# Editing a nanobody against a Deinococcus DUF3224 protein

The target is a DUF3224 family protein from Deinococcus, possibly a single domain of it: MSAVASGTFAVTFRPPGDLPAVVPGIQELAFDKLWTGDLSGHSQGHMLAYAQTAYVALEVFTGTLAGRTGQFAFAHLGDQAQGQQRLLYRIVEGSGQGDLSGICGELSLSITDQEHRYAVHYTL

The binder starts as this nanobody: QVQLVESGGGLVQAGGSLRLSCAASGNISSMRIMGWYRQTPGSQRELVATINADGSWDAGNTNYVDSVKGRFTISGDNAKNTVYLQMSSLKPEDTAVYYCNLIQISFLGGGASNYWGQGTQVTVSS

The site spans several target strands, including residues 11–14, 53–55 and 78–80, and neighbouring loops such as Pro15–Pro20. Numbering is sequential along each chain, not by an antibody scheme. All structures and binding effects here are computed, and none is measured.

## Tyrosine in place of Thr50

Tyrosine in place of Thr50, in the binder's CDR2, is predicted to boost binding. The starting design has no reliable pose, while here the ring rests against target Arg14 and Pro15, plausibly supplying a broad surface that threonine lacks. This becomes the best design so far.

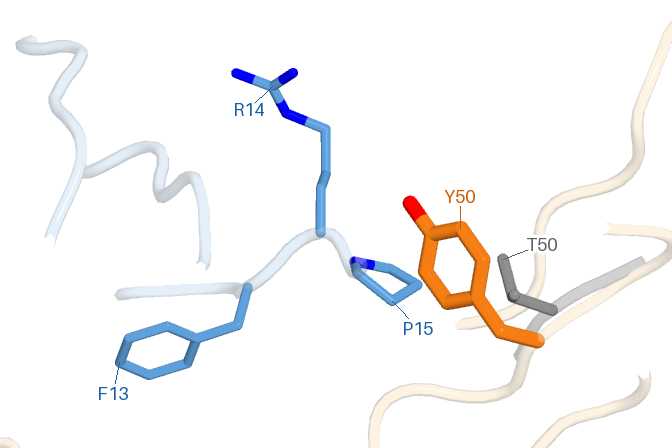
Tyrosine in place of Thr50 near target Phe13, Arg14 and Pro15, with the old side chain gray, the new orange and target residues blue. Each close-up shows one of several predicted models, with close polar atoms joined by dashes; a bond that most other predictions lack is treated as absent in the text.

## Aspartate in place of Gly109, threonine in place of Ser113

These CDR3 edits are predicted to be tolerated, with little change. Aspartate, like glycine, only grazes target Tyr55, and threonine keeps serine's hydrogen bond to target Gln52. Neither is carried forward.

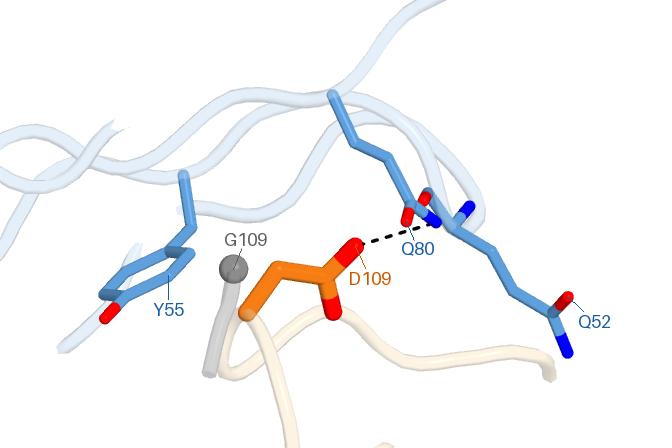
Aspartate in place of Gly109, with target Gln52, Tyr55 and Gln80.

## Leucine in place of Ile33, serine in place of Asn114

The predicted effect is positive. In CDR1, leucine keeps isoleucine's contacts with target Phe13 and Pro15 and also reaches Arg14. In CDR3, serine preserves the hydrogen bond to target Gln27 with less bulk. Binder Gly110 also gains a backbone hydrogen bond with target Ala54. Either edit could be responsible, and both stay.

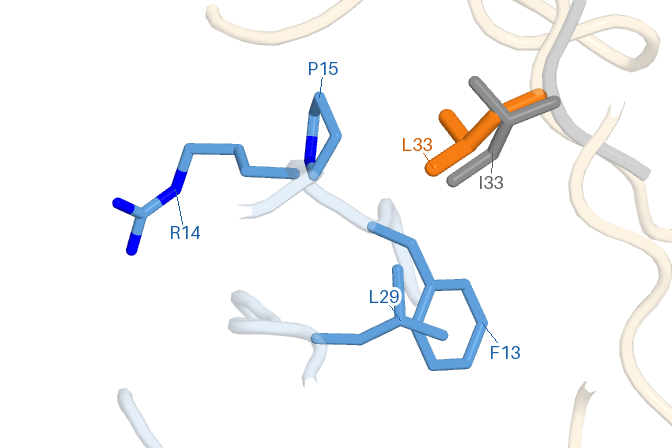
Leucine in place of Ile33, with target Phe13, Arg14, Pro15 and Leu29.

## Leucine in place of Gly110, histidine in place of Ser114

This pair is predicted to diminish binding sharply. Leucine gives up glycine's backbone bond with target Ala54 to lean on Tyr55, Gly78, Gln85 and Leu87. Histidine still bonds to target Gln27, but binder Ile103 and Ala112 lose touch with it, suggesting the added bulk displaces CDR3. Both are dropped.

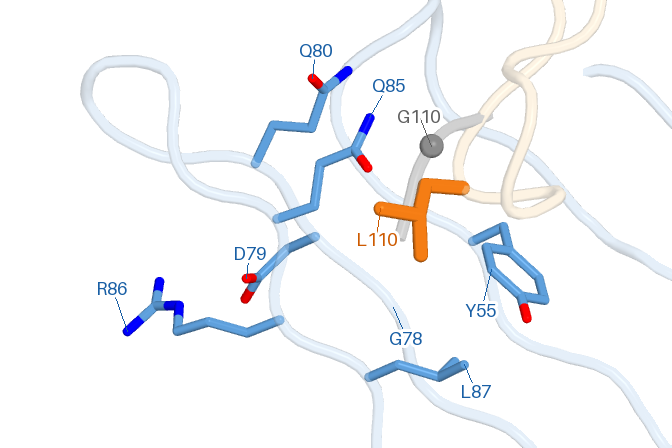
Leucine in place of Gly110, with target Tyr55, Gly78, Gln85 and Leu87.

## Leucine in place of Ile105, phenylalanine in place of Gly109

Here the predicted effect is negative. Leucine retains target Phe13 but loses Leu29. Phenylalanine meets target Tyr55 and Gln85, while the binder's backbone bonds from 109 to target Asp79 and from 110 to Ala54 disappear. Neither edit is kept.

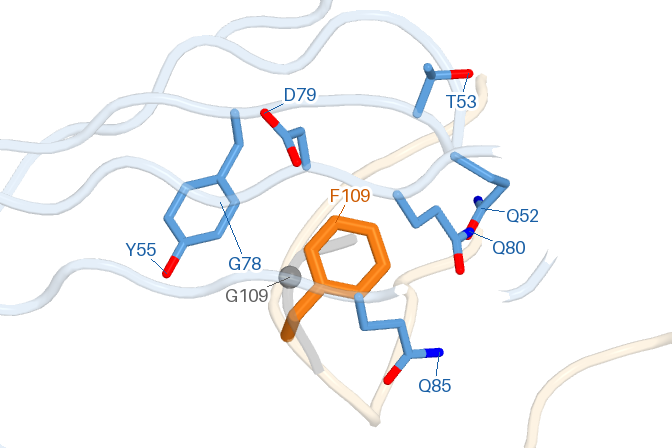
Phenylalanine in place of Gly109, with target Tyr55, Asp79 and Gln85.

## Glycine in place of Gln104

On its own, this CDR3 edit is predicted to be damaging and is set aside. The backbone bond to target Gln52 survives, and binder Phe107 and Leu108 gain contacts, but binder Met31, Tyr50 and Asn52 lose theirs with target Phe13, Arg14 and Thr12, respectively. A more flexible loop may shift the whole fit.

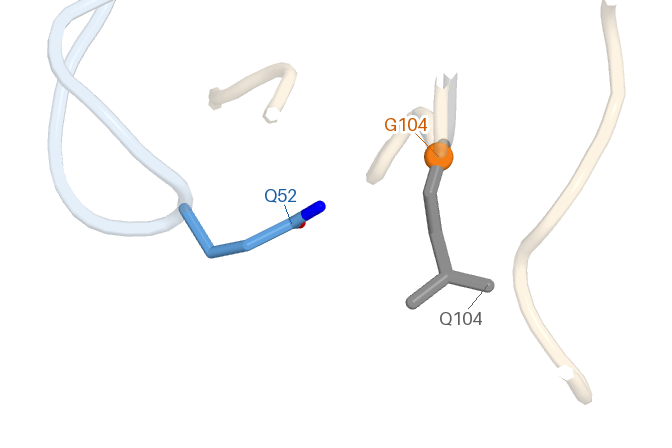
Glycine in place of Gln104, with target Gln52.

## Alanine in place of Gly110

Alanine here is predicted to diminish binding, so glycine stays. The backbone bond with target Ala54 persists and the methyl group touches Tyr55, while binder Asn52 loses contact with target Thr12. These contacts do not clearly explain the decline.

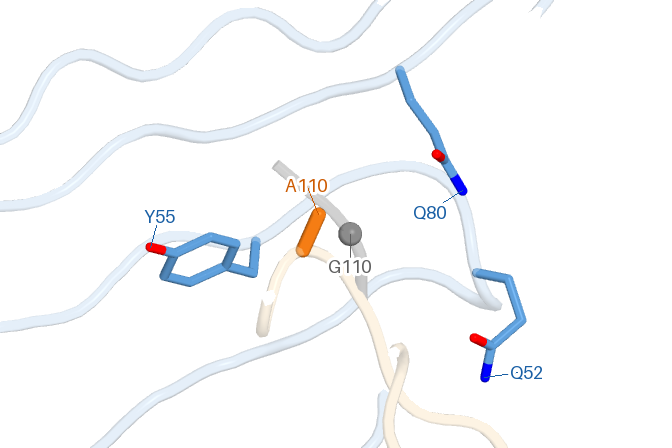
Alanine in place of Gly110, with target Gln52, Tyr55 and Gln80.

## Aspartate in place of Asn52, glycine in place of Gln104

Together these edits are predicted to be advantageous. Aspartate keeps asparagine's hydrogen bond to the backbone of target Phe13, while Gly104 gives up its bond to target Gln52. Binder Ser30 now bonds to that glutamine as Ser113 lets go, and binder Arg32 gains target Phe13 and the Val11 backbone.

Since Gly104 alone fares worse, aspartate makes the difference in this setting, perhaps because a carboxylate is a strong hydrogen bond acceptor. It is never tested without Gly104, and both edits join the best design so far.

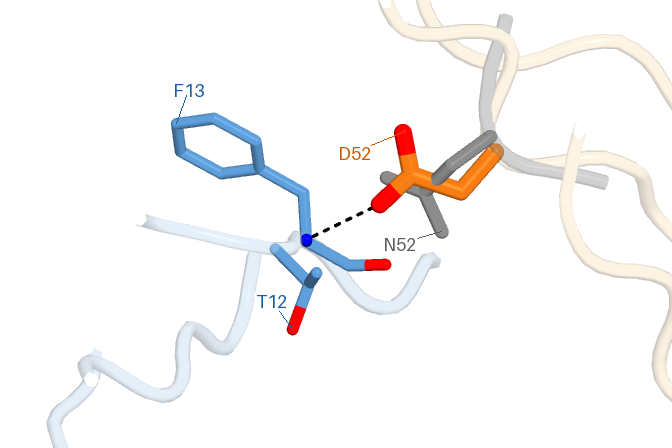
Aspartate in place of Asn52, with target Thr12 and Phe13.

## Valine in place of Leu108, glutamine in place of Gly111

The predicted effect is strongly negative. The shorter valine keeps target Ile111 but loses target Leu109 and the backbone bond to Gln85. Glutamine, where glycine made only glancing contact, bonds to target Gln80, yet binder Gly109 loses its backbone pairing with Asp79 and Gln80. The variant is discarded.

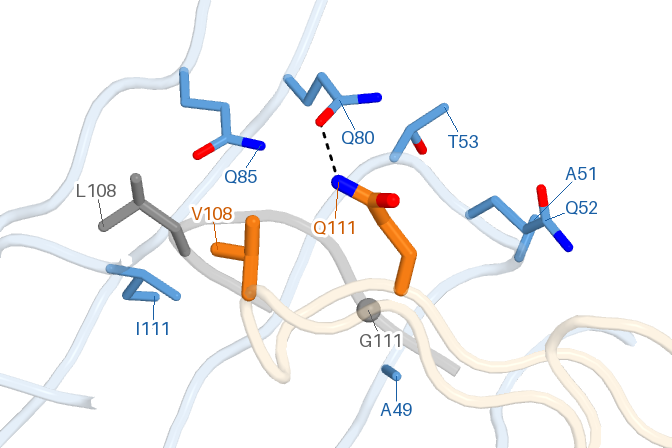
Valine in place of Leu108 and glutamine in place of Gly111, with target Gln52, Gln80, Gln85 and Ile111.

## Phenylalanine in place of Leu108, proline in place of Gly110

This variant is predicted to diminish binding. Phenylalanine touches target Gln85 but misses the hydrophobic Leu109 and Ile111. Proline makes backbone bonds with target Ala54 and Tyr55, while binder Gly109 loses its own, possibly because the rigid ring reshapes the loop. Neither edit stays.

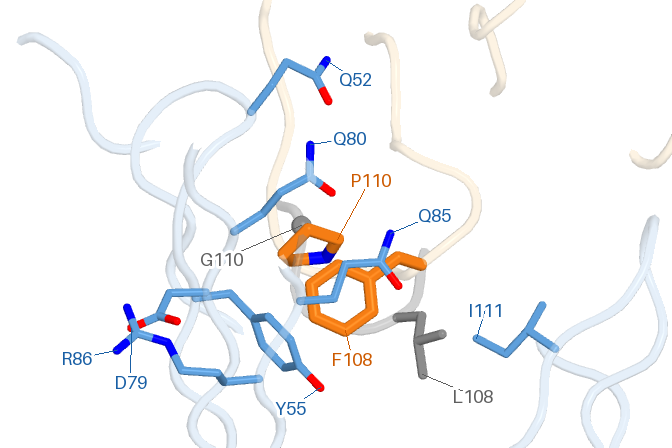
Phenylalanine in place of Leu108 and proline in place of Gly110, with target Tyr55, Asp79, Gln85 and Ile111.

## Serine in place of Gly111

Even this small side chain is predicted to be damaging. Serine presses against target Gln52, and the binder loses the bond from Ser30 to that residue and from Gly109 to target Asp79. Position 111 seems to have little spare room, and glycine remains.

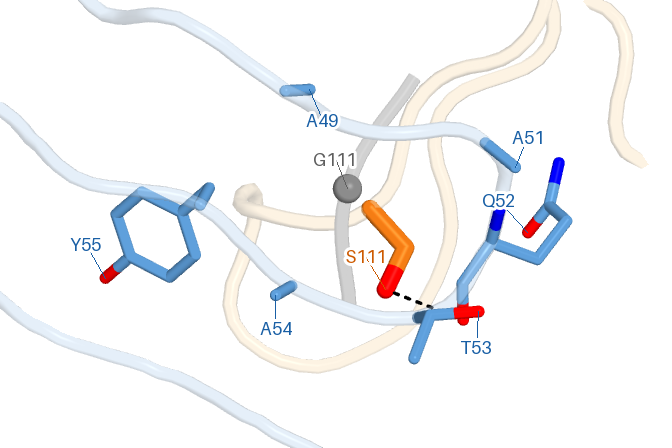
Serine in place of Gly111, with target Ala51, Gln52 and Thr53.

## Histidine in place of Asp52, asparagine in place of Leu108

For this pair, the predicted effect is negative. Histidine preserves the bond to target Phe13's backbone, but binder Arg32 loses Val11 and Phe13. Polar asparagine abandons target Leu109 and Ile111, greasy partners better suited to leucine. Both edits are dropped.

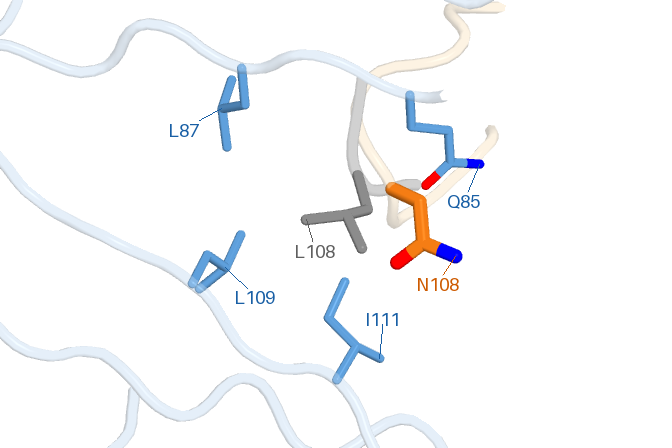
Asparagine in place of Leu108, with target Gln85, Leu109 and Ile111.

## Alanine in place of Tyr50, histidine in place of Gly111

These edits are predicted to diminish binding greatly and are not kept. Alanine touches target Pro15 but no longer reaches Arg14. Histidine bonds to the backbone of target Thr53 and Ala54, while binder Ser30 and Leu108 lose their hydrogen bonds. Lost ring surface and a crowded loop may both contribute.

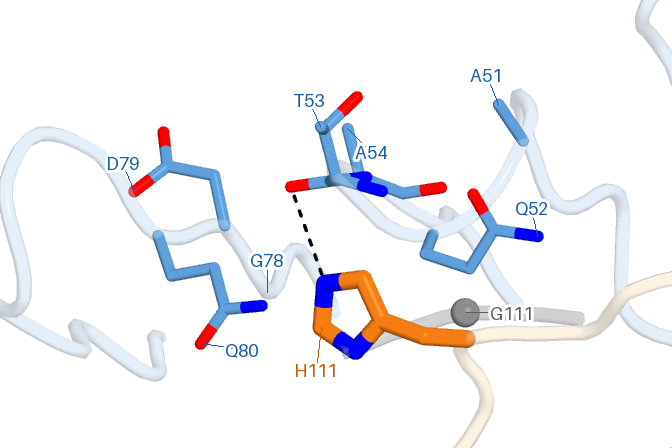
Histidine in place of Gly111, with target Gln52, Thr53 and Ala54.

## Phenylalanine in place of Gly109, leucine in place of Ser114

The combination is predicted to be very damaging. Residue 109 trades its backbone pairing with target Asp79 and Gln80 for contacts with Tyr55, Gln85 and Leu87, and leucine's side chain cannot hydrogen bond to target Gln27. Binder Phe107 also loses target Phe13 and His116. Neither edit goes forward.

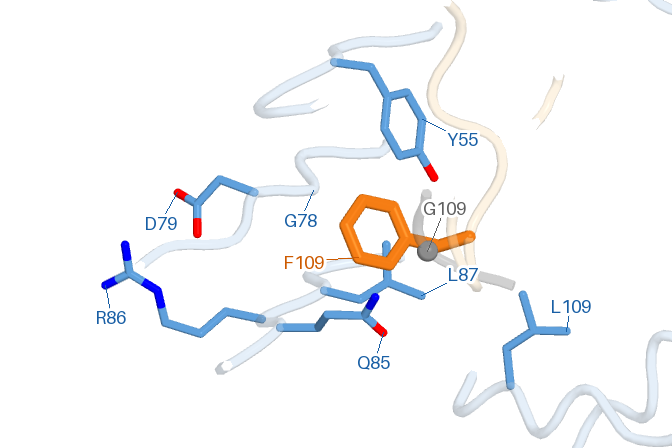
Phenylalanine in place of Gly109, with the old binder overlaid on the new pose, near target Tyr55, Asp79, Gln85 and Leu87.

## Threonine in place of Tyr50, asparagine in place of Ser114

Restoring these starting residues has a strongly negative predicted effect, so both reversions are dropped. Asparagine keeps the bond to target Gln27, but threonine loses Arg14. Framework residues Tyr37 and Arg45 also let go of the target's Pro16–Leu19 stretch, hinting that Tyr50 helps seat this side of the nanobody.

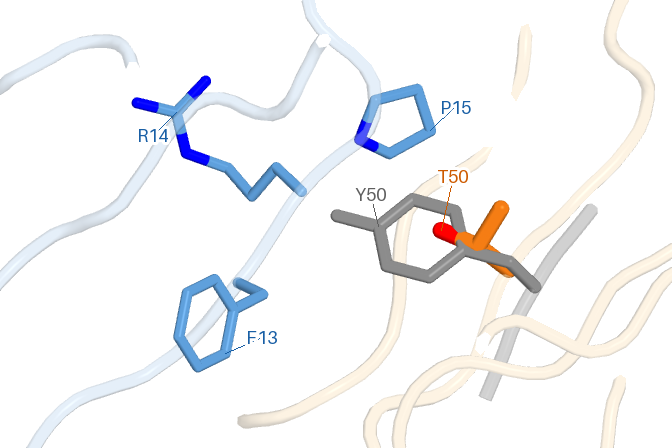
Threonine in place of Tyr50, with target Phe13, Arg14 and Pro15.

## Lysine in place of Gly109

Lysine is predicted to diminish binding and is not adopted. It rests against target Gln85, forms no salt bridge with Asp79, and loses glycine's backbone pairing with Asp79 and Gln80. Once that pairing exists, glycine's freedom to bend probably helps sustain it.

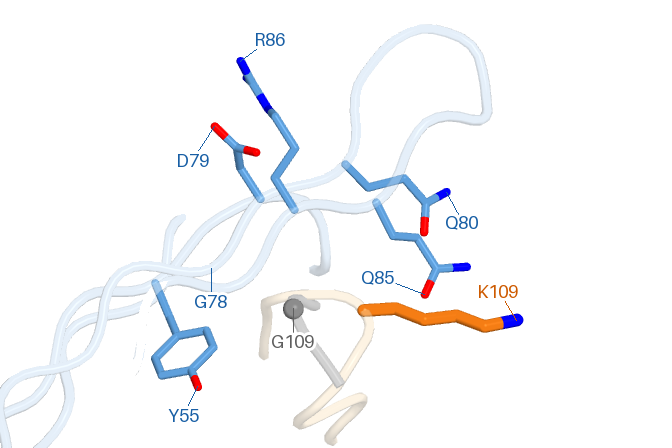
Lysine in place of Gly109, with target Asp79, Gln80 and Gln85.

## What this target wants

The best design overall carries Leu33, Tyr50, Asp52, Gly104 and Ser114. It has a confidently modelled interface and is predicted to bind far better than the start: QVQLVESGGGLVQAGGSLRLSCAASGNISSMRLMGWYRQTPGSQRELVAYIDADGSWDAGNTNYVDSVKGRFTISGDNAKNTVYLQMSSLKPEDTAVYYCNLIGISFLGGGASSYWGQGTQVTVSS

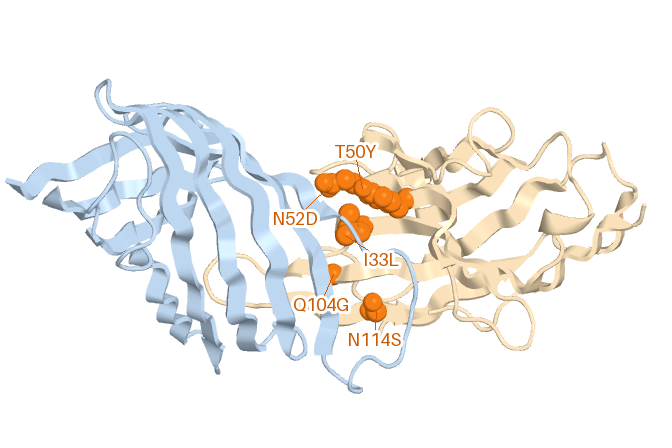
The final complex, with the target pale blue, the binder pale orange and side chains that differ from the start as orange spheres.

The predictions favor covering target Phe13–Pro15 with an aromatic ring at binder position 50 and hydrophobic side chains at 33, 105 and 107. Alongside, binder Asp52, favored together with Gly104, and Arg32 bond to the target's backbone. Framework residues Tyr37, Arg45, Leu47 and Trp116 hold the target loop from Pro15 to Leu19.

In CDR3, the predictions favor leucine at 108, against target Leu109 and Ile111, and a small polar residue at 114, facing target Gln27, though edits at both positions always come paired with others. They also favor glycines at binder positions 109–111. Aspartate at 109 is tolerated early, before the backbone there pairs with the target, but every other variant with a side chain in this stretch fares worse. Avoid bulk there, even when it makes new contacts, and avoid shrinking Tyr50.